The target was the fibronectin type-III domain of human fibronectin type 3 and ankyrin repeat domains protein 1.

Target sequence: PPSKPHPPVVGKVTHHSIELYWDLEKKAKRQGPQEQWFRFSIEEEDPKMHTYGIIYTGYATKHVVEGLEPRTLYRFRLKVTSPSGECEYSPLVSVSTTREP

Starting nanobody binder, numbered sequentially along the chain: QVQLQESGGGLVQAGGSLRLSCAVSGSISSLNIMGWYRQAPGKQREFVASIDSHGEKPYRDSVKGRFTISRDNAKNTVYLQMNSLKPEDTAVYYCNAVQASPRRRRGGGDYWGQGTQVTVSS

Folding the sequences together gives this model.
């Protein structure tokens, strides 16, 4: 099973977008045979229901979450899916968008 | 609810071909990734191939050049064309689909089929 990943790292933040990246998790998962493929998902927590929606899934190590509201707190986690299809989740990272310019 | 149904498995001699299909039904919105995994008896399930919304098609190294993944968006179906089959390709093949909900819309999920048996005899 995959090891528990670190939360995605917050990059550039604007009033309507949040950049997230996890390059180190991909590098950490590429040990052993060349045929190991890990898939990454970014999930956003619904603050009222405490459920999660998948907002990105794929093989990249960066994603810009767009269409967000200004001055709003968002919570994200990284889901890592191993080549066997088993998955593990990071802790949440909390980040607020800025005010409008 | 999204449901996945694999078909097209069977028994084939080494060197032969099979085409697997995975039909997606239920409450479908857009699918981001569809793909195939396989599991042989007593072994860990392993990635075979996937196709994402941009048309990228990663393959397991051992099947590259022999297997081709494709998707028919009108039918919500993914295919795996398997050529030059070898006994080591014997496994149950599982379809996987992931549905993302962009921007705070709730929904989506990571869905798996029940599997289809592929047996390659020498």
């Amino acid at each position: 099973p995959p090891s528990k990943p670190h939360p995605p790292v917050v990059g550039k933040v604007t009033h309507h977008s949040i950049e997230l990246y996890w390059d180190l998790e991909k590098k950490a998962k590429r040990q052993g045979p060349q045929e190991q493929w890990f898939r990454f998902s970014i999930e956003e927590e619904d603050p009222k229901m405490h459920t999660y929606g998948i907002i990105y899934t794929g093989y990249a190590t960066k994603h810009v979450v767009e269409g967000l509201e200004p001055r709003t707190l968002y919570r994200f986690r990284l889901k890592v899916t191993s080549p066997s299809g088993e998955c593990e989740y990071s802790p949440l990272v909390s980040v607020s968008t800025t005010r409008e310019p | 609810q999204v449901q996945l149904q694999e078909s097209g498995g069977g028994l084939v001699q080494a060197g032969g071909s099979l085409r697997l299909s995975c039909a997606v039904s239920g409450s479908i919105s857009s699918l981001n990734i569809m793909g195939w995994y396989r599991q042989a008896p007593g072994k860990q399930r392993e990635f075979v191939a996937s196709i994402d919304s941009h048309g990228e098609k990663p393959y397991r190294d051992s099947v590259k050049g022999r297997f081709t993944i494709s998707r028919d968006n009108a039918k919500n179906t993914v295919y795996l064309q398997m050529n030059s089959l070898k006994p080591e390709d014997t496994a149950v093949y599982y379809c996987n689909a992931v549905q993302a909900s962009p921007r705070r819309r709730r929904g989506g999920g990571d869905y798996w089929g029940q599997g289809t048996q592929v047996t390659v005899s020498s």

All structures and binding outcomes were computed predictions, and none was measured.

## Mutant 1: positions 28 and 58

With leucine in place of the binder's Ile28 and methionine in place of Pro58, predicted affinity increased over that of the starting design, the first parent. Position 28, in CDR1, had no stable contact either way. In CDR2, Pro58 had rested against the target's Trp37 and Tyr59, whereas methionine kept only Tyr59. The binder also shifted, bringing its Val98 against the target's Arg39 and its Tyr37 against the target's Gly85. The gain may have come from this repositioning, and the mutant became the parent.

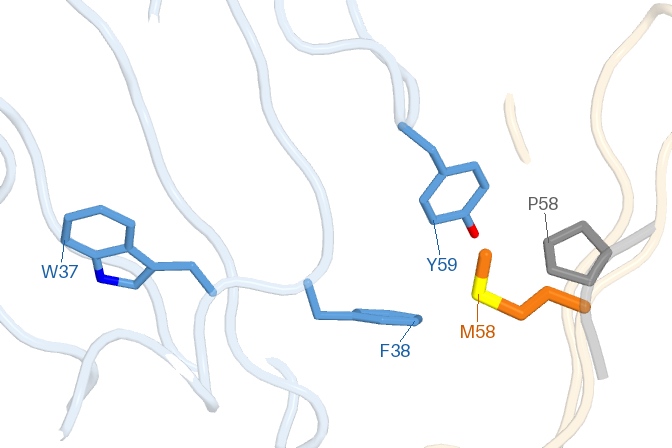
Methionine in place of Pro58 near the target's Trp37 and Tyr59, with the old side chain gray, the new one orange and target residues blue. Dashes in these pictures mark polar contacts in a single prediction; some don't hold up in repeat predictions, and the text doesn't count them.

## Mutant 2: positions 109 and 110

With leucine in place of Gly109 and threonine in place of Asp110, both in CDR3, modelled binding came out far weaker than the parent's. No reliable complex emerged. Asp110 had formed salt bridges with the target's Arg39 and Lys79, which neutral threonine could not reproduce. Gly109 had only grazed the target's Ile54, but leucine may have restricted the loop.

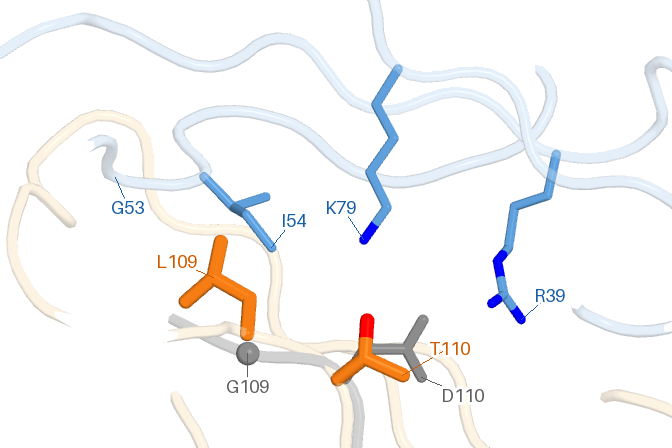
Threonine in place of Asp110 and leucine in place of Gly109, laid onto the parent's pose near the target's Arg39, Ile54 and Lys79.

## Mutant 3: positions 31, 105 and 106

With isoleucine in place of Leu31, glutamate in place of Arg105 and serine in place of Arg106, the predicted complex seemed far more loosely bound. Its arrangement was uncertain. In the parent, Leu31 had touched the target's Tyr56, and Arg106 had been marginal. Arg105 had lain along the target's acidic Glu44, Glu45 and Asp46, pairing with Glu44, so glutamate there plausibly turned attraction into repulsion.

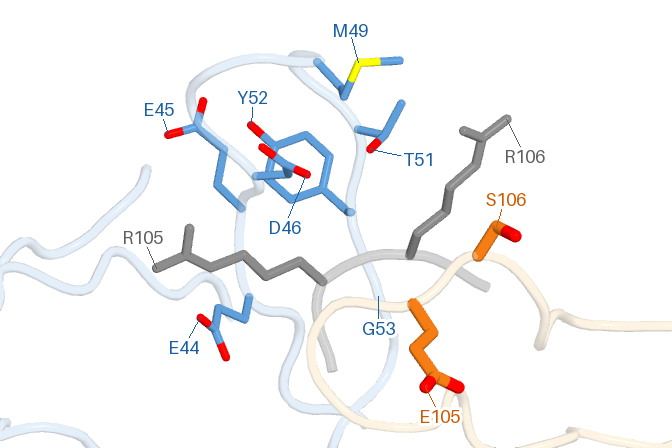
Glutamate in place of Arg105 and serine in place of Arg106, laid onto the parent's pose near the target's Glu44, Glu45 and Asp46.

## Mutant 4: positions 98, 101 and 105

Leucine in place of Val98, tyrosine in place of Ser101 and threonine in place of Arg105 yielded a far looser predicted binder, with no dependable pose. Val98 had sat against the target's Arg39 and Thr57, and Ser101 had shared a backbone hydrogen bond with the target's Ile54. Larger side chains may have crowded these contacts, while threonine lacked the charge to pair with the target's Glu44.

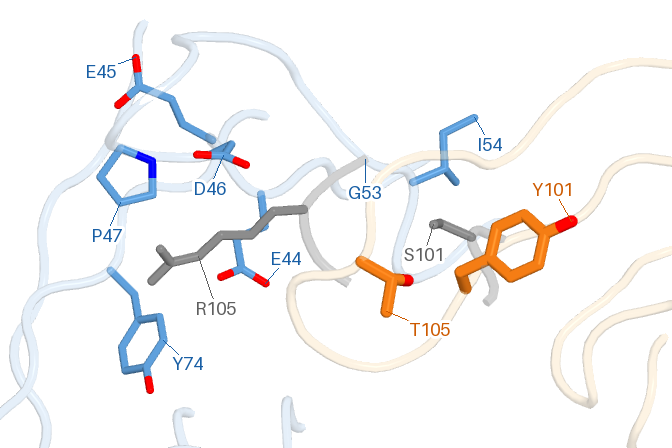
Threonine in place of Arg105 and tyrosine in place of Ser101, near the target's Glu44, Asp46 and Ile54.

## Mutant 5: positions 50, 107 and 109

By the model's reckoning, the mutant with aspartate in place of Ser50, asparagine in place of Gly107 and aspartate in place of Gly109 bound far more weakly than the parent. It could not be placed with confidence. Ser50, in CDR2, had hydrogen-bonded to the target's Tyr59, where a charged group may have been costly to bury. The glycines had scarcely reached the target, but may have let CDR3 bend beside it.

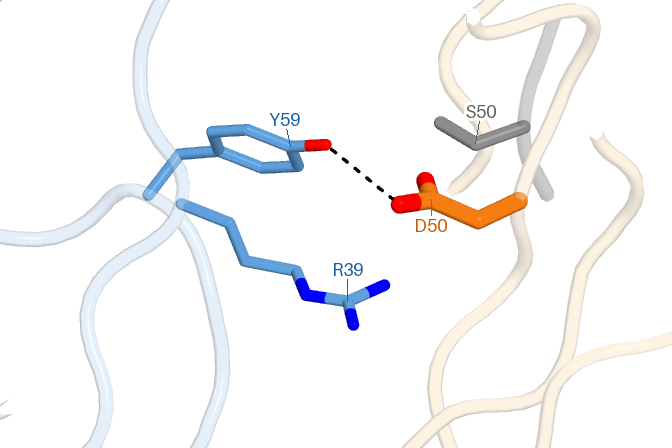
Aspartate in place of Ser50, near the target's Arg39 and Tyr59.

## Mutant 6: positions 98 and 107

Following tyrosine in place of Val98 and arginine in place of Gly107, predicted affinity decreased sharply. The pose was unresolved. Val98 had met the target's Arg39 and Thr57, and Gly107 had skimmed the target strand from Tyr52 to Ile54. Both swaps added considerable bulk where there was perhaps little room.

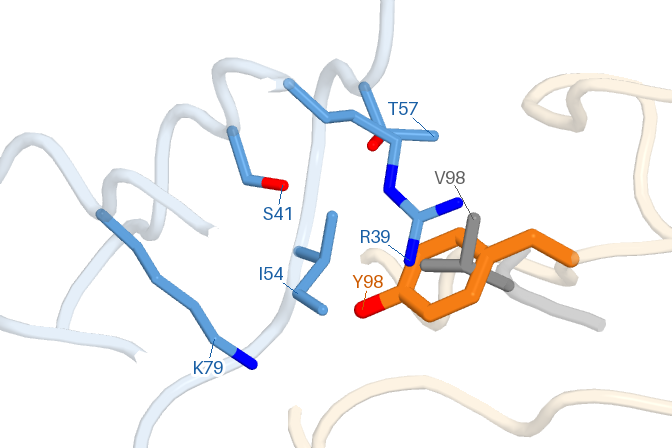
Tyrosine in place of Val98, near the target's Arg39, Ile54 and Thr57.

## Mutant 7: positions 100 and 101

With arginine in place of Ala100 and proline in place of Ser101, computed binding came out far weaker than the parent's, and no convincing complex formed. Ala100 had lain on the target's Ile54 and Ile55, a hydrophobic surface ill suited to a charge. Proline, which lacks an amide hydrogen and constrains the chain, may have disrupted the backbone pairing with the target's Ile54.

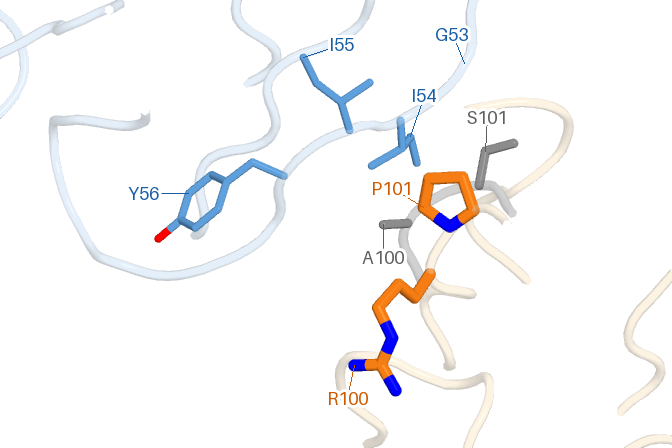
Arginine in place of Ala100 and proline in place of Ser101, near the target's Ile54 and Ile55.

## Mutant 8: positions 106 and 109

With methionine in place of Arg106 and proline in place of Gly109, the modelled complex seemed far looser. No trustworthy pose was found. Arg106 had only brushed the target's Met49 and Gly53, and Gly109 the target's Ile54, so lost contacts hardly explained the result. Altered loop shape or reduced positive charge might have.

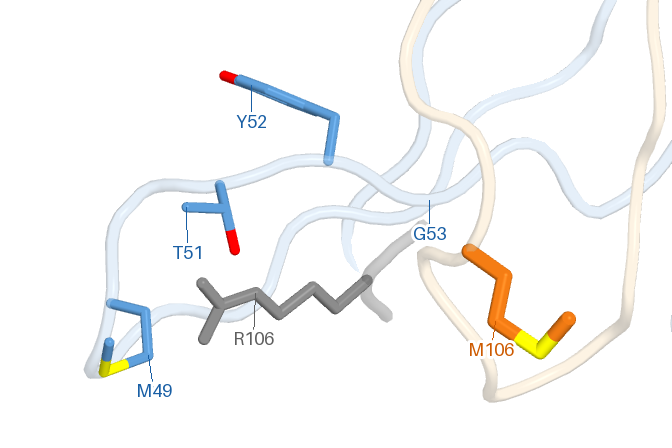
Methionine in place of Arg106, laid onto the parent's pose near the target's Met49 and Gly53.

## Mutant 9: positions 58, 101 and 104

Isoleucine in place of Met58, proline in place of Ser101 and glycine in place of Arg104 yielded a far looser predicted binder, whose placement was uncertain. Met58 had contacted the target's Tyr59. Proline again threatened the backbone bond to the target's Ile54, and glycine removed the side chain that had paired with the target's Glu44. Their separate contributions could not be resolved.

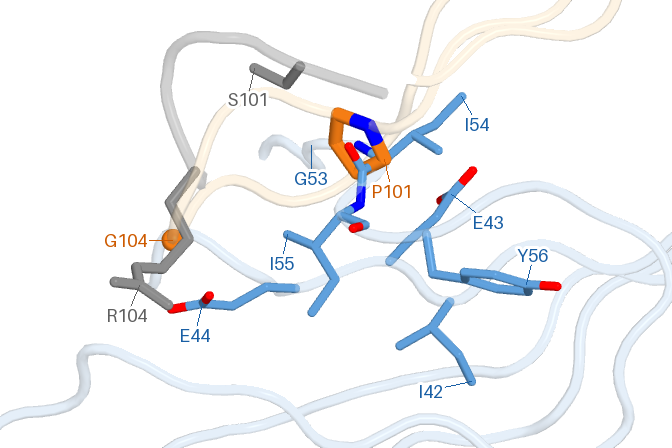
Glycine in place of Arg104 and proline in place of Ser101, laid onto the parent's pose near the target's Glu44 and Ile54.

## Mutant 10: positions 33 and 50

In the model, the mutant with leucine in place of Ile33 and methionine in place of Ser50 was a far weaker binder than the parent. It had no credible pose. Ile33, in CDR1, had fitted against the target's Arg39, Gly58 and Tyr59. Leucine changed the branching at that site, while methionine replaced the hydroxyl bonded to the target's Tyr59 with a longer, nonpolar chain.

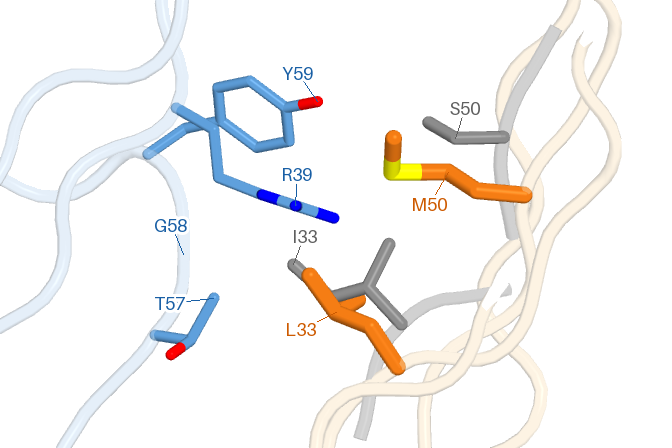
Leucine in place of Ile33 and methionine in place of Ser50, near the target's Arg39 and Tyr59.

## Mutant 11: positions 50 and 96

Following threonine in place of Ser50 and threonine in place of Asn96, predicted affinity decreased. Thr50 retained a hydroxyl but lost the hydrogen bond to the target's Tyr59, and Thr96 lost asparagine's bond to the target's Arg39. These polar contacts apparently depended on precise reach and geometry. New contacts elsewhere did not compensate.

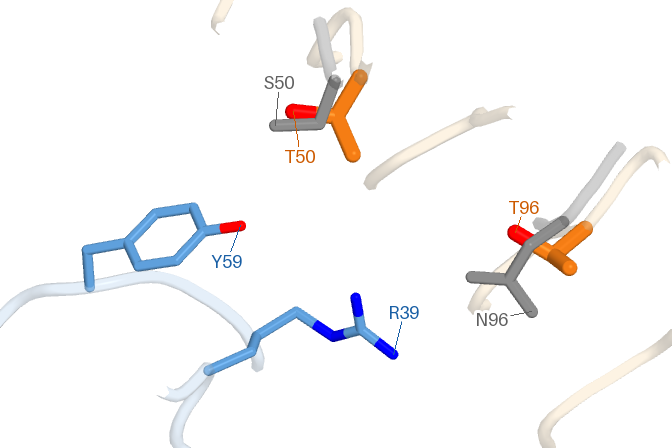
Threonine in place of both Ser50 and Asn96, near the target's Tyr59 and Arg39.

## Mutant 12: positions 33, 99 and 104

With leucine in place of Ile33, arginine in place of Gln99 and glycine in place of Arg104, modelled binding came out weaker than the parent's. Leu33 touched the target's Thr57 instead of Tyr59, position 99 stayed peripheral, and Gly104 gave up the salt bridge to the target's Glu44. The pose shifted, parting the framework's Tyr37 and Gln44 from the target's Ser84. Both the ionic and the framework losses may have contributed.

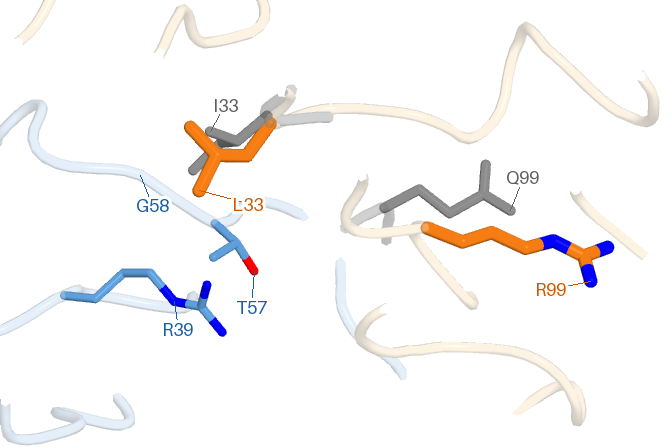
Leucine in place of Ile33 and arginine in place of Gln99, with the parent laid onto the new pose near the target's Arg39, Thr57 and Gly58.

## Mutant 13: positions 32 and 108

With glutamine in place of Asn32 and serine in place of Gly108, the predicted complex seemed more tightly bound. Asn32 had lacked a stable contact, whereas the longer glutamine reached the target's Tyr56 and Thr57 and hydrogen-bonded to the Thr57 backbone. Ser108 turned a glancing contact with the target's Ile54 into packing and a hydrogen bond to its backbone. Both swaps thus offered polar groups to the same strand. The pose shifted, the binder's Arg103 paired with the target's Glu44, and this mutant became the parent.

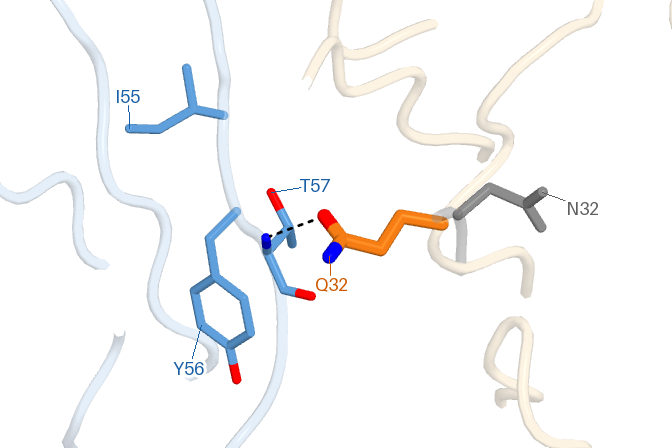
Glutamine in place of Asn32, near the target's Tyr56 and Thr57.

## Mutant 14: positions 34, 54 and 100

Valine in place of Met34, asparagine in place of His54 and valine in place of Ala100 yielded a far tighter predicted binder. Binder positions 34 and 54 made no lasting contact before or after. Val100 kept alanine's contacts with the target's Ile54 and Ile55 and added Tyr56, although the binder's Gln32 lost that tyrosine and its hydrogen bond. Fuller coverage of the hydrophobic strand was a plausible cause, but was not tested alone. All three swaps were carried forward.

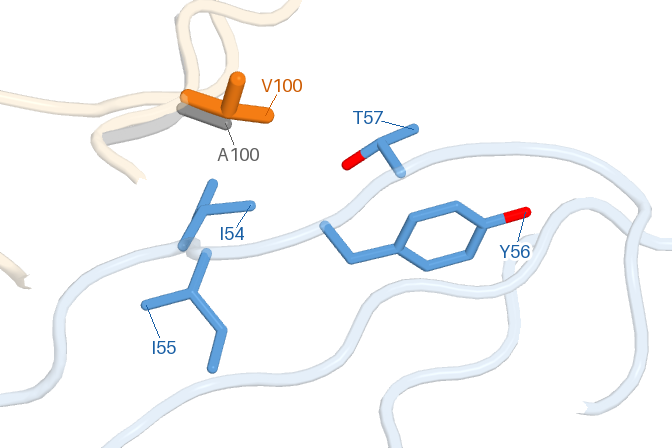
Valine in place of Ala100, near the target's Ile54, Ile55 and Tyr56.

## Mutant 15: positions 56 and 102

By the model's reckoning, the mutant with serine in place of Glu56 and arginine in place of Pro102 bound about as well as the parent. Neither new residue engaged the target, and Pro102 had only grazed the target's Ile55. The binder's Arg104 lost its bridge to the target's Glu44, perhaps offset by Gln32 regaining its bond to the target's Thr57. The parent was retained.

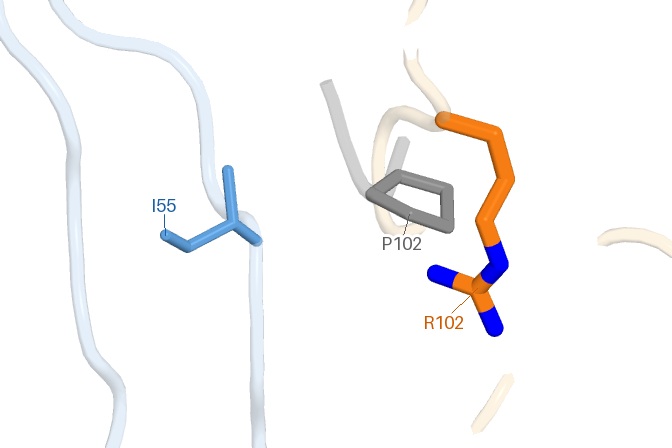
Arginine in place of Pro102, near the target's Ile55.

## Mutant 16: positions 59 and 109

Following isoleucine in place of the binder's Tyr59 and aspartate in place of Gly109, predicted affinity decreased steeply. No reliable pose remained. Tyr59 had hydrogen-bonded to the target's Gln34 through its backbone, which isoleucine could in principle also have done. Suspicion therefore fell partly on losing Gly109, a feature shared with mutants 2, 5 and 8.

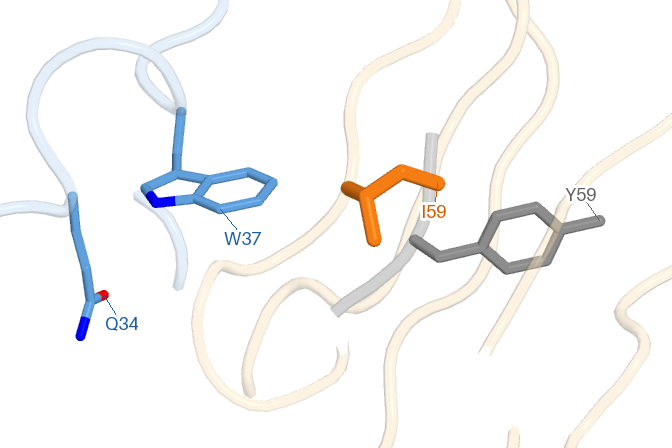
Isoleucine in place of the binder's Tyr59, near the target's Gln34 and Trp37.

## Mutant 17: positions 33, 57 and 104

With leucine in place of Ile33, threonine in place of Lys57 and glycine in place of Arg104, computed binding came out weaker than the parent's. Leu33 preserved contact with the target's Arg39, and binder position 57 remained outside the interface. Gly104 exchanged salt bridges to the target's Glu44 and Asp46 for a backbone bond to Gly53, probably a poor trade on this acidic patch.

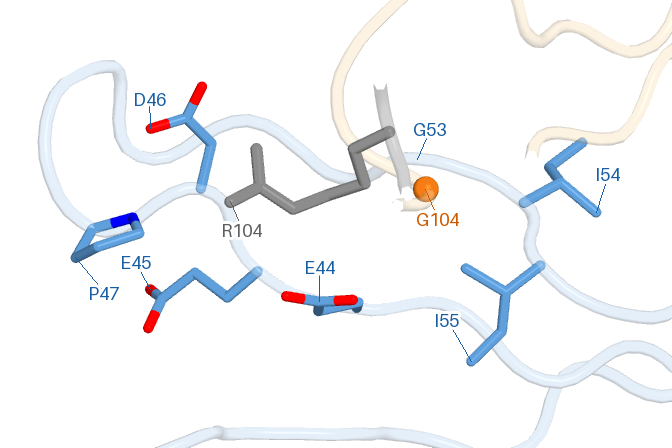
Glycine in place of Arg104, near the target's Glu44, Asp46 and Gly53.

## Mutant 18: positions 31, 56 and 57

With isoleucine in place of Leu31, serine in place of Glu56 and threonine in place of Lys57, the predicted complex seemed about as tightly bound as the parent. None of these positions held a stable target contact before or after, which probably explained their tolerance. The swaps were not kept.

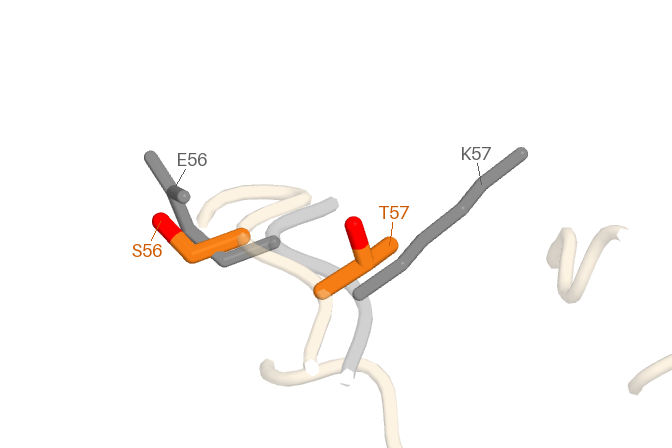
Threonine in place of Lys57 and serine in place of Glu56, with no target residue close enough to be drawn.

## Mutant 19: positions 104 and 109

Proline in place of Arg104 and isoleucine in place of Gly109 yielded a far looser predicted binder. Neither new residue engaged the target, and the salt bridges from position 104 to the target's Glu44 and Asp46 disappeared. The binder shifted, and its framework Tyr37 and Arg45 lost the target's Ser84, suggesting that a distorted CDR3 had unsettled the wider interface.

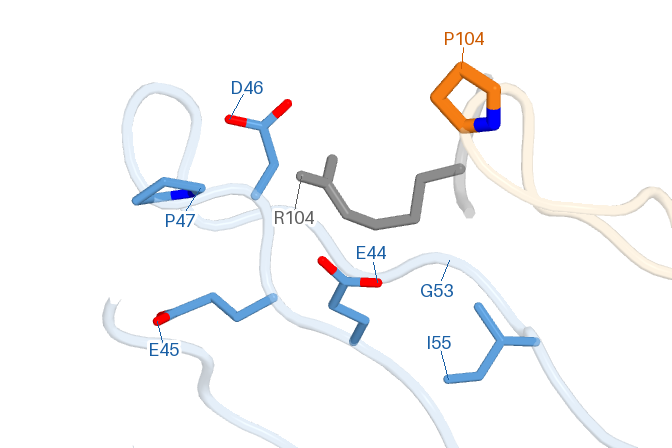
Proline in place of Arg104, near the target's Glu44 and Asp46.

## The final design and the target's preferences

Mutant 14 was the best design overall, with a confidently modelled interface and far stronger predicted binding than the start. It carried the new residues Leu28, Gln32, Val34, Asn54, Met58, Val100 and Ser108.

Final sequence: QVQLQESGGGLVQAGGSLRLSCAVSGSLSSLQIVGWYRQAPGKQREFVASIDSNGEKMYRDSVKGRFTISRDNAKNTVYLQMNSLKPEDTAVYYCNAVQVSPRRRRGSGDYWGQGTQVTVSS

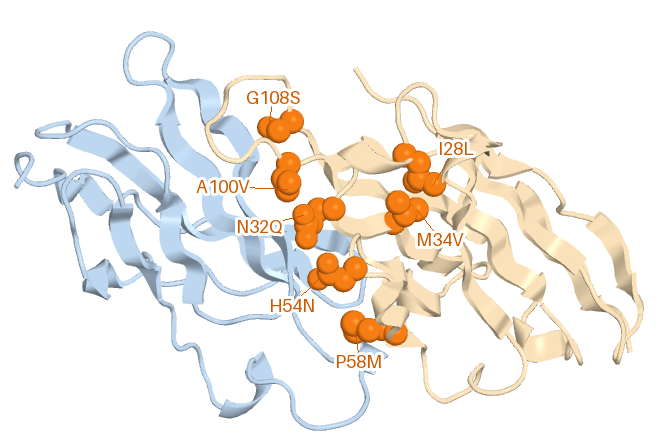
The whole final complex, with the target pale blue, the binder pale orange and side chains that differ from the start as orange spheres.

The predictions favored a CDR3 fitted closely to the target strand from Ile54 to Thr57. On the binder, this meant compact hydrophobic side chains at 98 and 100, a backbone able to hydrogen-bond at 101, and a small hydroxyl at 108. They also favored complementary charges, with the binder's Arg103 and Arg104 facing the target's acidic patch around Glu44 and Asp46, and its Asp110 facing the target's Arg39 and Lys79. The binder's Ile33 and Asn96 supplied further packing and hydrogen bonding to that arginine. Met58 covered the target's Gln34, Trp37 and Tyr59, while the framework's Tyr37, Gln44, Arg45, Phe47 and Trp112 held the target from Pro83 to Gly85.

The predictions disfavored removing arginines from binder positions 104 to 106, enlarging Val98, placing proline at 101, and replacing Ile33, Ser50, Gly107 or Gly109. Because swaps always came in groups, these cautions remained inferences. Binder positions 31, 56, 57 and 102 tolerated change in the final design, but offered no predicted gain.